Scientist: The target is a DUF2493 domain-containing protein from unclassified Caudoviricetes: MIALVTGGREYRDRRELYGVLDKLHAERSFKFLVHGGARGADRMAHKWAKERGVQPVAMEALWDTEGDPAGTNRNLRMYEFAKPELIIAFSGGRGTANMMKVGYDAKRAGDPVEIIDVEDLSYA
The starting antibody Fv is: VH: EVQLVQSGAEVKKPGSSVKVSCKASGYTFRSYVISWVRQAPGQGLEWMGEILSSPGILYYAQKFQGRVTITADESTSTAYMELSSLRSEDTAVYYCARVPKKTLVMDYWGQGTLVTVSS VL: NFMLTQPHSVSESPGKTVTISCTRSSGSITSNGVQWYQQRPGSAPTTVIYRNNERPSGVPDRFSGSIDSSSNSASLTISGLKTEDEADYYCQSADRETNAFVFGGGTKLTVL

Here is the predicted structure of the unmutated complex.
Amino acid sequence: MIALVTGGREYRDRRELYGVLDKLHAERSFKFLVHGGARGADRMAHKWAKERGVQPVAMEALWDTEGDPAGTNRNLRMYEFAKPELIIAFSGGRGTANMMKVGYDAKRAGDPVEIIDVEDLSYA
Amino acid sequence: EVQLVQSGAEVKKPGSSVKVSCKASGYTFRSYVISWVRQAPGQGLEWMGEILSSPGILYYAQKFQGRVTITADESTSTAYMELSSLRSEDTAVYYCARVPKKTLVMDYWGQGTLVTVSS
Amino acid sequence: NFMLTQPHSVSESPGKTVTISCTRSSGSITSNGVQWYQQRPGSAPTTVIYRNNERPSGVPDRFSGSIDSSSNSASLTISGLKTEDEADYYCQSADRETNAFVFGGGTKLTVL
């Protein structure tokens, strides 16, 4: 399974991230974990993947050549490249909301992608 | 039990606006989509648009783009649909429906709100 | 953008079986799941089939759904018809290009 992680650059809850990823990995058996290469949630997820023997894949935004839309453009390229079966959203800002929208657009178009908002898990 | 309770019937003049509310209960509001569907007298169902309140994702049918505004208030578990520049052909029953994020399929419907547009 | 075409009306006797068709005008019927809604007079719609052939909890197993890719259509089949099944039935699917939900025109089922 290919999983994609998104979340804020100020995300710091290591216990939550490791707990969520450990549970989902036990259920789904991740082979690749894709992320945007930013600090915060992306960096933590990268470290988690290395510690668990899951291949991390960082897809950084091209800020120097694309300017302001680089993050949004990267999120779309990241989805199209990875075609993840699972998107896991940790708490974040507009970049995280955009990645979730990319996932929901694809799901509405018929892609077999599941989007998990981690905040929703606390209400289950 | 899941419930979607809509605001009462309205009579409007052409050129005005209407705002229909849909108050949700019996589930975690932010975890579901609220979709809006209308039905003119003796006609079929017509999808208008929907909102995922967290993180605020909106979809609108092209026919209504520019006239419809869909909002949600998580603190009151209430969604709103506002339709502007009303015409007589906007006379319809307006429904809200709950849509699980996983299935994207309507599972519970509000009771409907009759909006009558007449001169 | 596509249309979903349903027969305007169908009728059948109690205890018999009826099939309501839903034909997609362009693109494949298999590209997105097909839902079926029942609407009794004066009531809101309710879901009777989702994702082509799945029943929500509480929907009797005499309601079934199917897909025929060769005719580019979906079907709702109701066996053991009861007078309470008299209603309008709508198919629905998603339009990949516009991100819109599309309803069929509806079928009035009369149980005589």
């Amino acid at each position: 399974m290919i999983a994609l992680v998104t979340g804020g650059r100020e995300y710091r809850d290591r216990r939550e991230l490791y707990g969520v990823l450990d549970k989902l990995h036990a259920e789904r058996s991740f082979k690749f974990l894709v992320h945007g290469g930013a600090r915060g949630a992306d960096r933590m997820a990268h470290k988690w993947a290395k510690e668990r023997g899951v291949q991390p894949v960082a897809m950084e935004a091209l800020w120097d050549t694309e300017g302001d839309p680089a993050g949004t453009n990267r999120n779309l390229r990241m989805y199209e490249f990875a075609k993840p079966e699972l998107i896991i959203a940790f708490s974040g800002g507009r970049g995280t909301a955009n990645m979730m929208k990319v996932g929901y657009d694809a799901k509405r178009a018929g892609d077999p992608v599941e989007i998990i908002d981690v905040e929703d898990l606390s209400y289950a | 039990e899941v419930q979607l309770v809509q605001s009462g019937a309205e009579v409007k003049k052409p050129g005005s606006s209407v705002k229909v509310s849909c108050k949700a209960s019996g589930y975690t509001f932010r975890s579901y989509v609220i979709s809006w569907v209308r039905q003119a007298p003796g006609q079929g169902l017509e999808w208008m648009g929907e909102i995922l309140s967290s993180p605020g994702i909106l979809y609108y049918a092209q026919k209504f783009q520019g006239r419809v505004t869909i909002t949600a208030d998580e603190s009151t578990s209430t969604a709103y649909m506002e339709l502007s520049s009303l015409r007589s052909e906007d006379t319809a029953v307006y429904y809200c429906a709950r849509v699980p994020k996983k299935t994207l399929v309507m599972d519970y419907w509000g009771q409907g709100t009759l909006v009558t547009v007449s001169s | 953008n596509f249309m979903l075409t349903q027969p305007h009306s169908v009728s059948e006797s109690p205890g018999k079986t009826v099939t309501i068709s839903c034909t997609r005008s362009s693109g494949s019927i298999t590209s997105n799941g097909v839902q079926w809604y029942q609407q009794r007079p004066g009531s809101a719609p309710t879901t009777v089939i989702y994702r082509n052939n799945e029943r929500p909890s509480g929907v009797p197993d005499r309601f079934s759904g199917s897909i025929d890719s060769s005719s580019n259509s979906a079907s709702l089949t109701i066996s053991g018809l009861k007078t309470e099944d008299e209603a309008d039935y709508y198919c629905q699917s998603a339009d990949r290009e516009t991100n819109a939900f599309v309803f069929g025109g509806g079928t009035k089922l009369t149980v005589l």
Where do they meet?

Colleague: On a mostly helical target surface, including Y104, R108 and an acidic patch of D117, E119 and D120. Numbering is sequential along each chain. All structures and changes in binding here are predictions rather than measurements.

Scientist: What does heavy-chain I57->M do?

Colleague: Predicted affinity falls. Both side chains rest against target K101 and Y104, so the contacts alone don't explain it. Flexible methionine may fit less snugly than branched isoleucine.

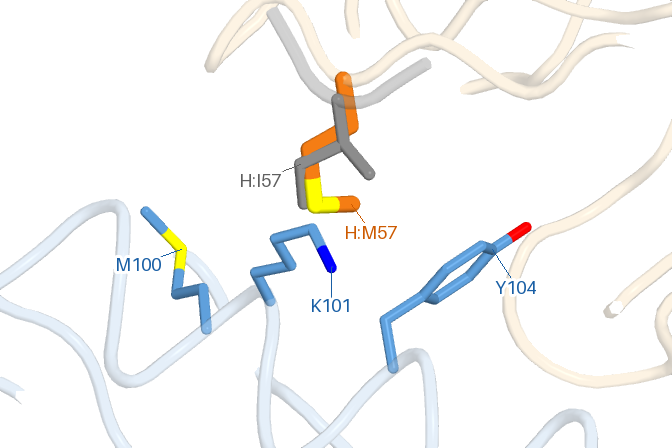
Heavy-chain I57->M near target M100, K101 and Y104, with the old side chain gray, the new one orange and target residues blue. The close-ups each come from a single predicted structure, whose polar contacts are dashed; the text follows the consensus of the predictions, so the two can differ.

Scientist: And heavy-chain P55->E?

Colleague: Predicted binding is weaker. Proline touches target A97 and M100. Glutamate touches M100 and Y104 but brings its negative charge near D117 and D120, probably causing repulsion. Heavy-chain R30 also loses its salt bridge to target D117.

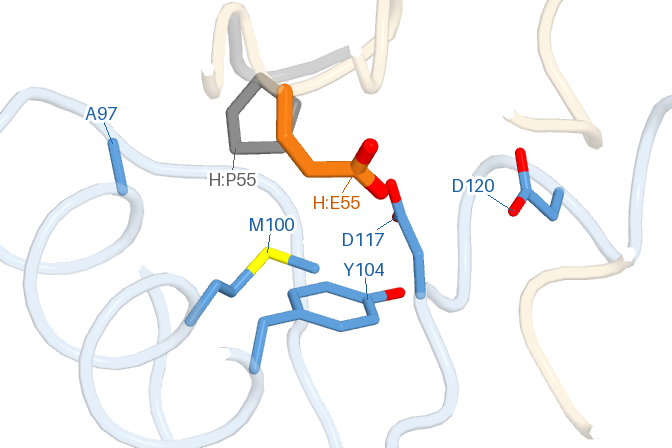
Heavy-chain P55->E with target A97, M100, Y104, D117 and D120.

Scientist: What about heavy-chain K101->R?

Colleague: Predicted affinity is far lower. Lysine lies against target Y104 and pairs with D120. The mutant cannot be placed reliably, so its contacts are unknown. Arginine keeps the charge, but its broader tip may not fit.

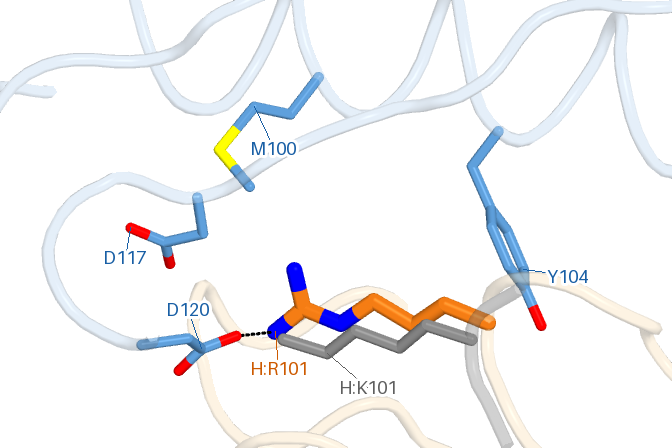
Heavy-chain K101->R with target M100, Y104, D117 and D120.

Scientist: How does light-chain N99->L fare?

Colleague: Predicted affinity rises, and this mutant becomes the current lead. Leucine keeps the hydrogen bond from its backbone to target R108 and adds packing against D105, R108 and A109. Its nonpolar side chain plausibly covers their carbon-rich parts better than asparagine does.

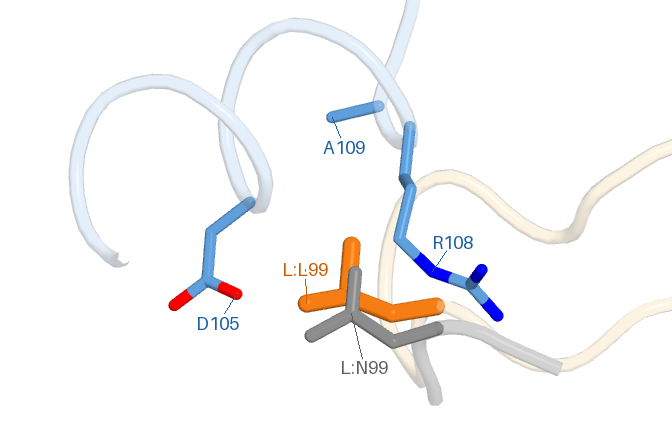
Light-chain N99->L with target D105, R108 and A109.

Scientist: What happens with heavy-chain G56->V?

Colleague: It is predicted to be tolerated, with little change, and the current lead stays. Neither residue makes lasting contact with the target.

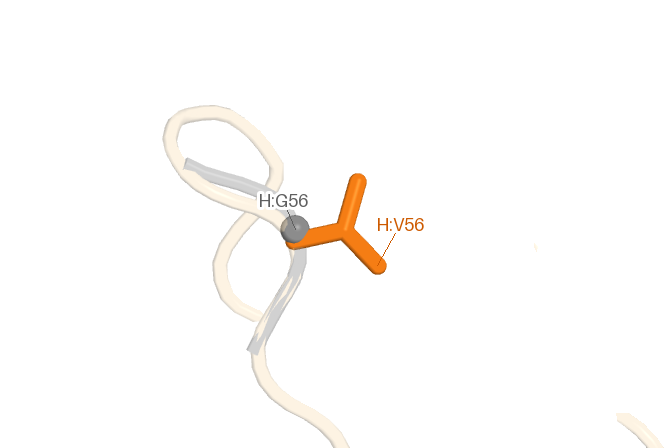
Heavy-chain G56->V, with no target residue close enough to draw.

Scientist: And light-chain N32->R/R96->M?

Colleague: Predicted affinity decreases. At light-chain 32, a hydrogen bond shifts from the backbone of target R108 to that of K107. In the current lead, light-chain R96 touches target A109, hydrogen-bonds to its backbone and forms a salt bridge with D111; methionine keeps only the packing. Losing those polar links may matter, but the substitutions' effects can't be separated.

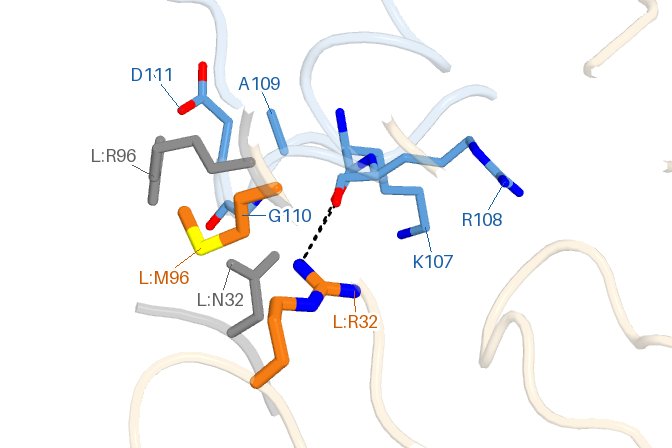
Light-chain N32->R/R96->M with target K107, R108, A109 and D111.

Scientist: What about heavy-chain G56->V/light-chain F101->Y?

Colleague: Predicted affinity is about the same, so the pair isn't kept. Valine still has no stable target contact. Tyrosine preserves phenylalanine's packing against target R108 and adds a hydrogen bond to it, which may only repay the cost of taking its hydroxyl out of water.

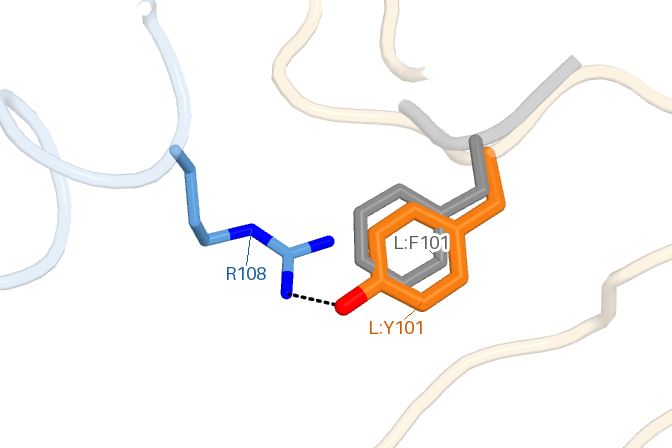
Light-chain F101->Y with target R108.

Scientist: What does light-chain L99->G do?

Colleague: Predicted binding is much weaker. The backbone still hydrogen-bonds to target R108, but the packing against D105, R108 and A109 disappears. That suggests the side chain matters, and glycine may also loosen the loop.

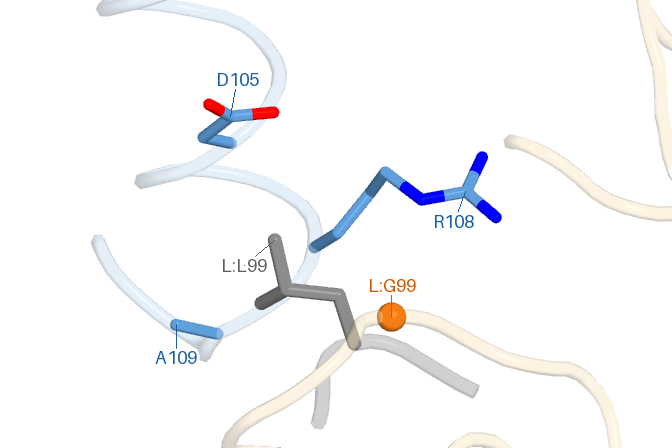
Light-chain L99->G with target D105, R108 and A109.

Scientist: And heavy-chain E50->W/K102->Q?

Colleague: The pair is predicted to be severely damaging. In the current lead, heavy-chain E50 forms a salt bridge with target R108, and the backbone of heavy-chain K102 hydrogen-bonds to target K107. The mutant's placement is uncertain. Bulky tryptophan cannot supply that salt bridge, though neither substitution can be blamed alone.

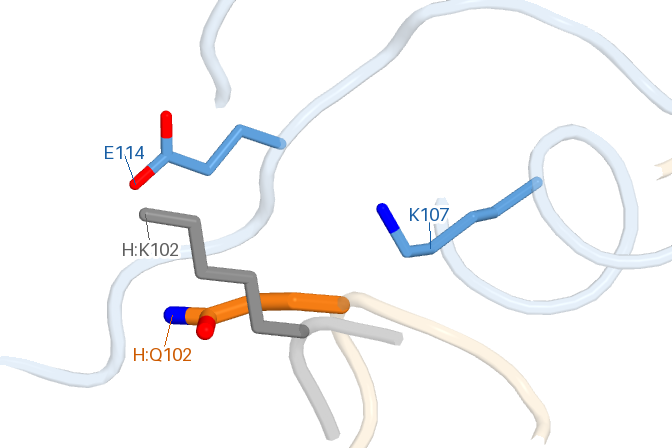
Heavy-chain K102->Q, laid onto the earlier design's pose, with target K107 and E114.

Scientist: How about heavy-chain I57->Q?

Colleague: Predicted affinity falls sharply. Glutamine still meets target K101 but loses isoleucine's contact with Y104. Together with the methionine mutant, this suggests that both nonpolar character and shape count beside that ring.

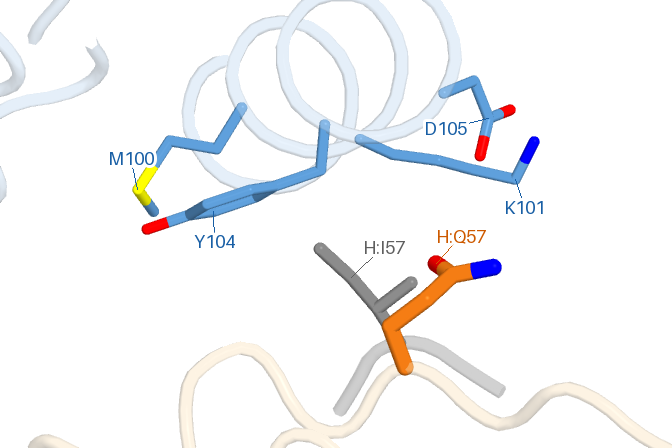
Heavy-chain I57->Q with target M100, K101, Y104 and D105.

Scientist: What happens with light-chain L99->F?

Colleague: Predicted affinity is lower. Phenylalanine retains the backbone hydrogen bond and the packing against target D105 and R108, but loses A109. A flat ring seems to match this surface less well than leucine.

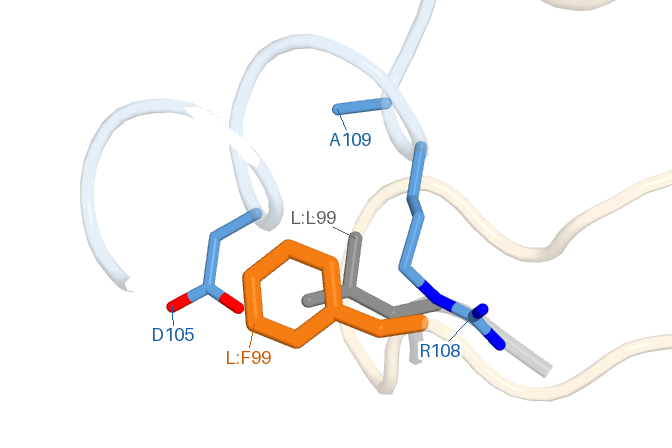
Light-chain L99->F with target D105, R108 and A109.

Scientist: And light-chain N32->T?

Colleague: Predicted binding is essentially unchanged, and asparagine stays. Threonine gives up the hydrogen bond to the backbone of target R108 and leans on A109 instead, apparently an even trade.

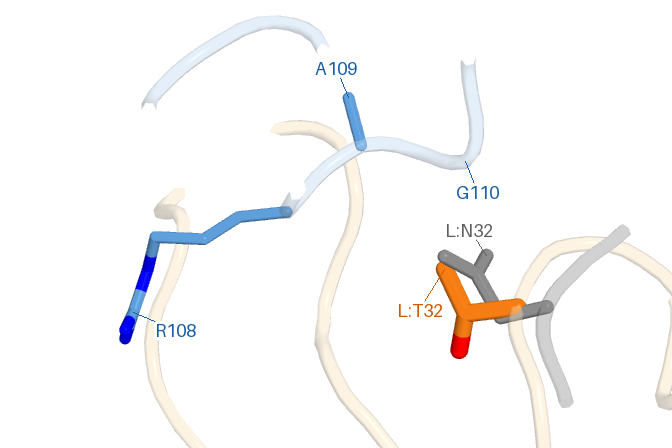
Light-chain N32->T with target R108, A109 and G110.

Scientist: How does heavy-chain R30->Y fare?

Colleague: Predicted affinity decreases greatly. Arginine forms salt bridges with target D117, E119 and D120 and lies against E119 and Y123. Tyrosine only touches and hydrogen-bonds to Y123, which probably cannot make up for a positive charge facing the acidic patch.

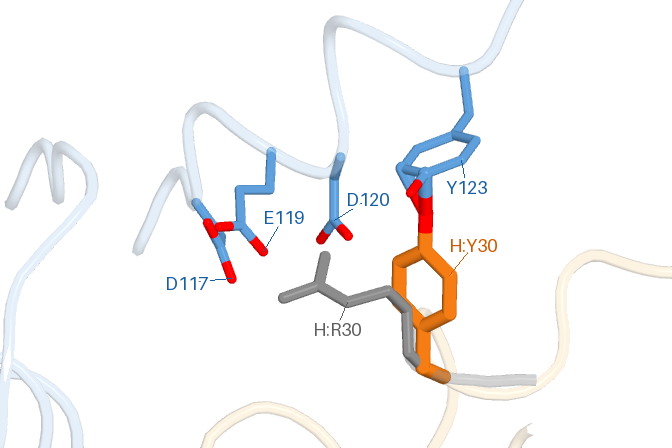
Heavy-chain R30->Y with target D117, E119, D120 and Y123.

Scientist: What about heavy-chain V33->F?

Colleague: Predicted binding is stronger, and the substitution joins light-chain L99 in the current lead. Valine has no consistent target contact, whereas phenylalanine reaches target Y104, plausibly filling space beside its ring. Heavy-chain I57 also gains contact with target M100.

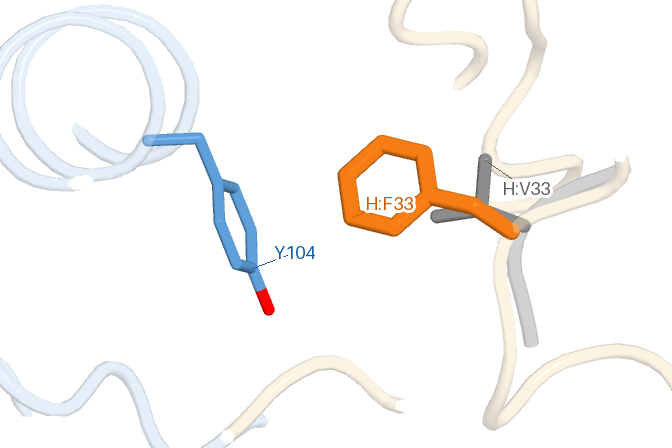
Heavy-chain V33->F with target Y104.

Scientist: And heavy-chain G56->V/light-chain F101->M?

Colleague: Predicted affinity increases, and both enter the current lead. The contacts don't explain why: neither new residue steadily touches the target, phenylalanine's packing against target R108 is gone, and heavy-chain L52 no longer sits firmly against target Y104. Valine alone changes little in an earlier background, which points toward methionine or the combination, but no mutant isolates methionine.

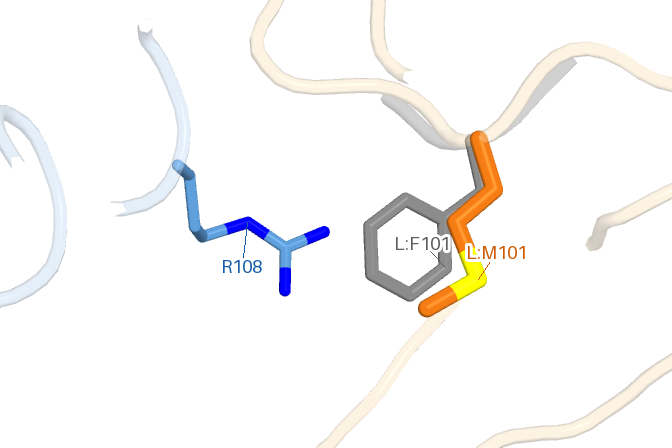
Light-chain F101->M with target R108.

Scientist: What does heavy-chain R30->N/L52->Q do?

Colleague: Predicted binding is far weaker. Asparagine loses all of arginine's contacts, including the salt bridges to the acidic patch, while glutamine, like leucine, only grazes target Y104. Heavy-chain T28 also loses target Y123, and heavy-chain Y59 loses its hydrogen bond to the backbone of target D105. The missing charge is a plausible cause, as with tyrosine at that position, but glutamine may contribute.

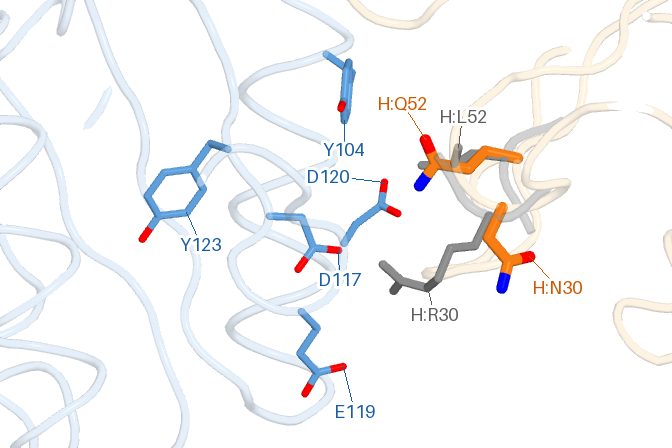
Heavy-chain R30->N/L52->Q with target Y104, D117, E119, D120 and Y123.

Scientist: Which design ranks highest overall?

Colleague: The one carrying heavy-chain V33->F/G56->V and light-chain N99->L/F101->M. Its predicted affinity is far higher than the starting design's, and its interface is modelled with confidence. Its sequence is: VH: EVQLVQSGAEVKKPGSSVKVSCKASGYTFRSYFISWVRQAPGQGLEWMGEILSSPVILYYAQKFQGRVTITADESTSTAYMELSSLRSEDTAVYYCARVPKKTLVMDYWGQGTLVTVSS VL: NFMLTQPHSVSESPGKTVTISCTRSSGSITSNGVQWYQQRPGSAPTTVIYRNNERPSGVPDRFSGSIDSSSNSASLTISGLKTEDEADYYCQSADRETLAMVFGGGTKLTVL

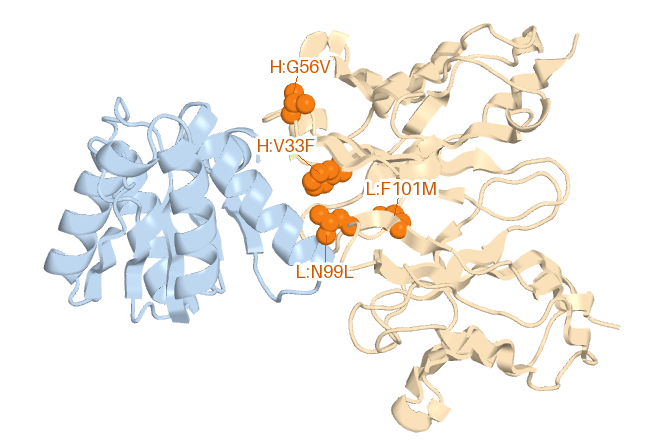
The whole final complex, with the target pale blue, the binder pale orange and side chains that differ from the start as orange spheres.

Scientist: So what does this target want from a binder?

Colleague: The predictions favor positive charge facing the target's acidic patch, specifically arginine at heavy-chain 30 and lysine at heavy-chain 101. Around target Y104 they favor well-fitting nonpolar side chains, phenylalanine at heavy-chain 33 and isoleucine at 57, with proline at 55 covering target A97 and M100.

Around target R108 they favor leucine at light-chain 99. The best design also keeps the salt bridge from heavy-chain E50 to R108 and the hydrogen bonds from heavy-chain Y59 to target D105, though neither residue is tested alone. Light-chain 101 need not be aromatic, and light-chain 32 accepts threonine.

They disfavor negative charge near the acidic patch, removing the positive charge opposite it, a polar side chain at heavy-chain 57, and glycine or phenylalanine in place of light-chain L99. Even conservative substitutions at heavy-chain 57 and 101 lower predicted affinity, so shape appears to matter alongside chemistry.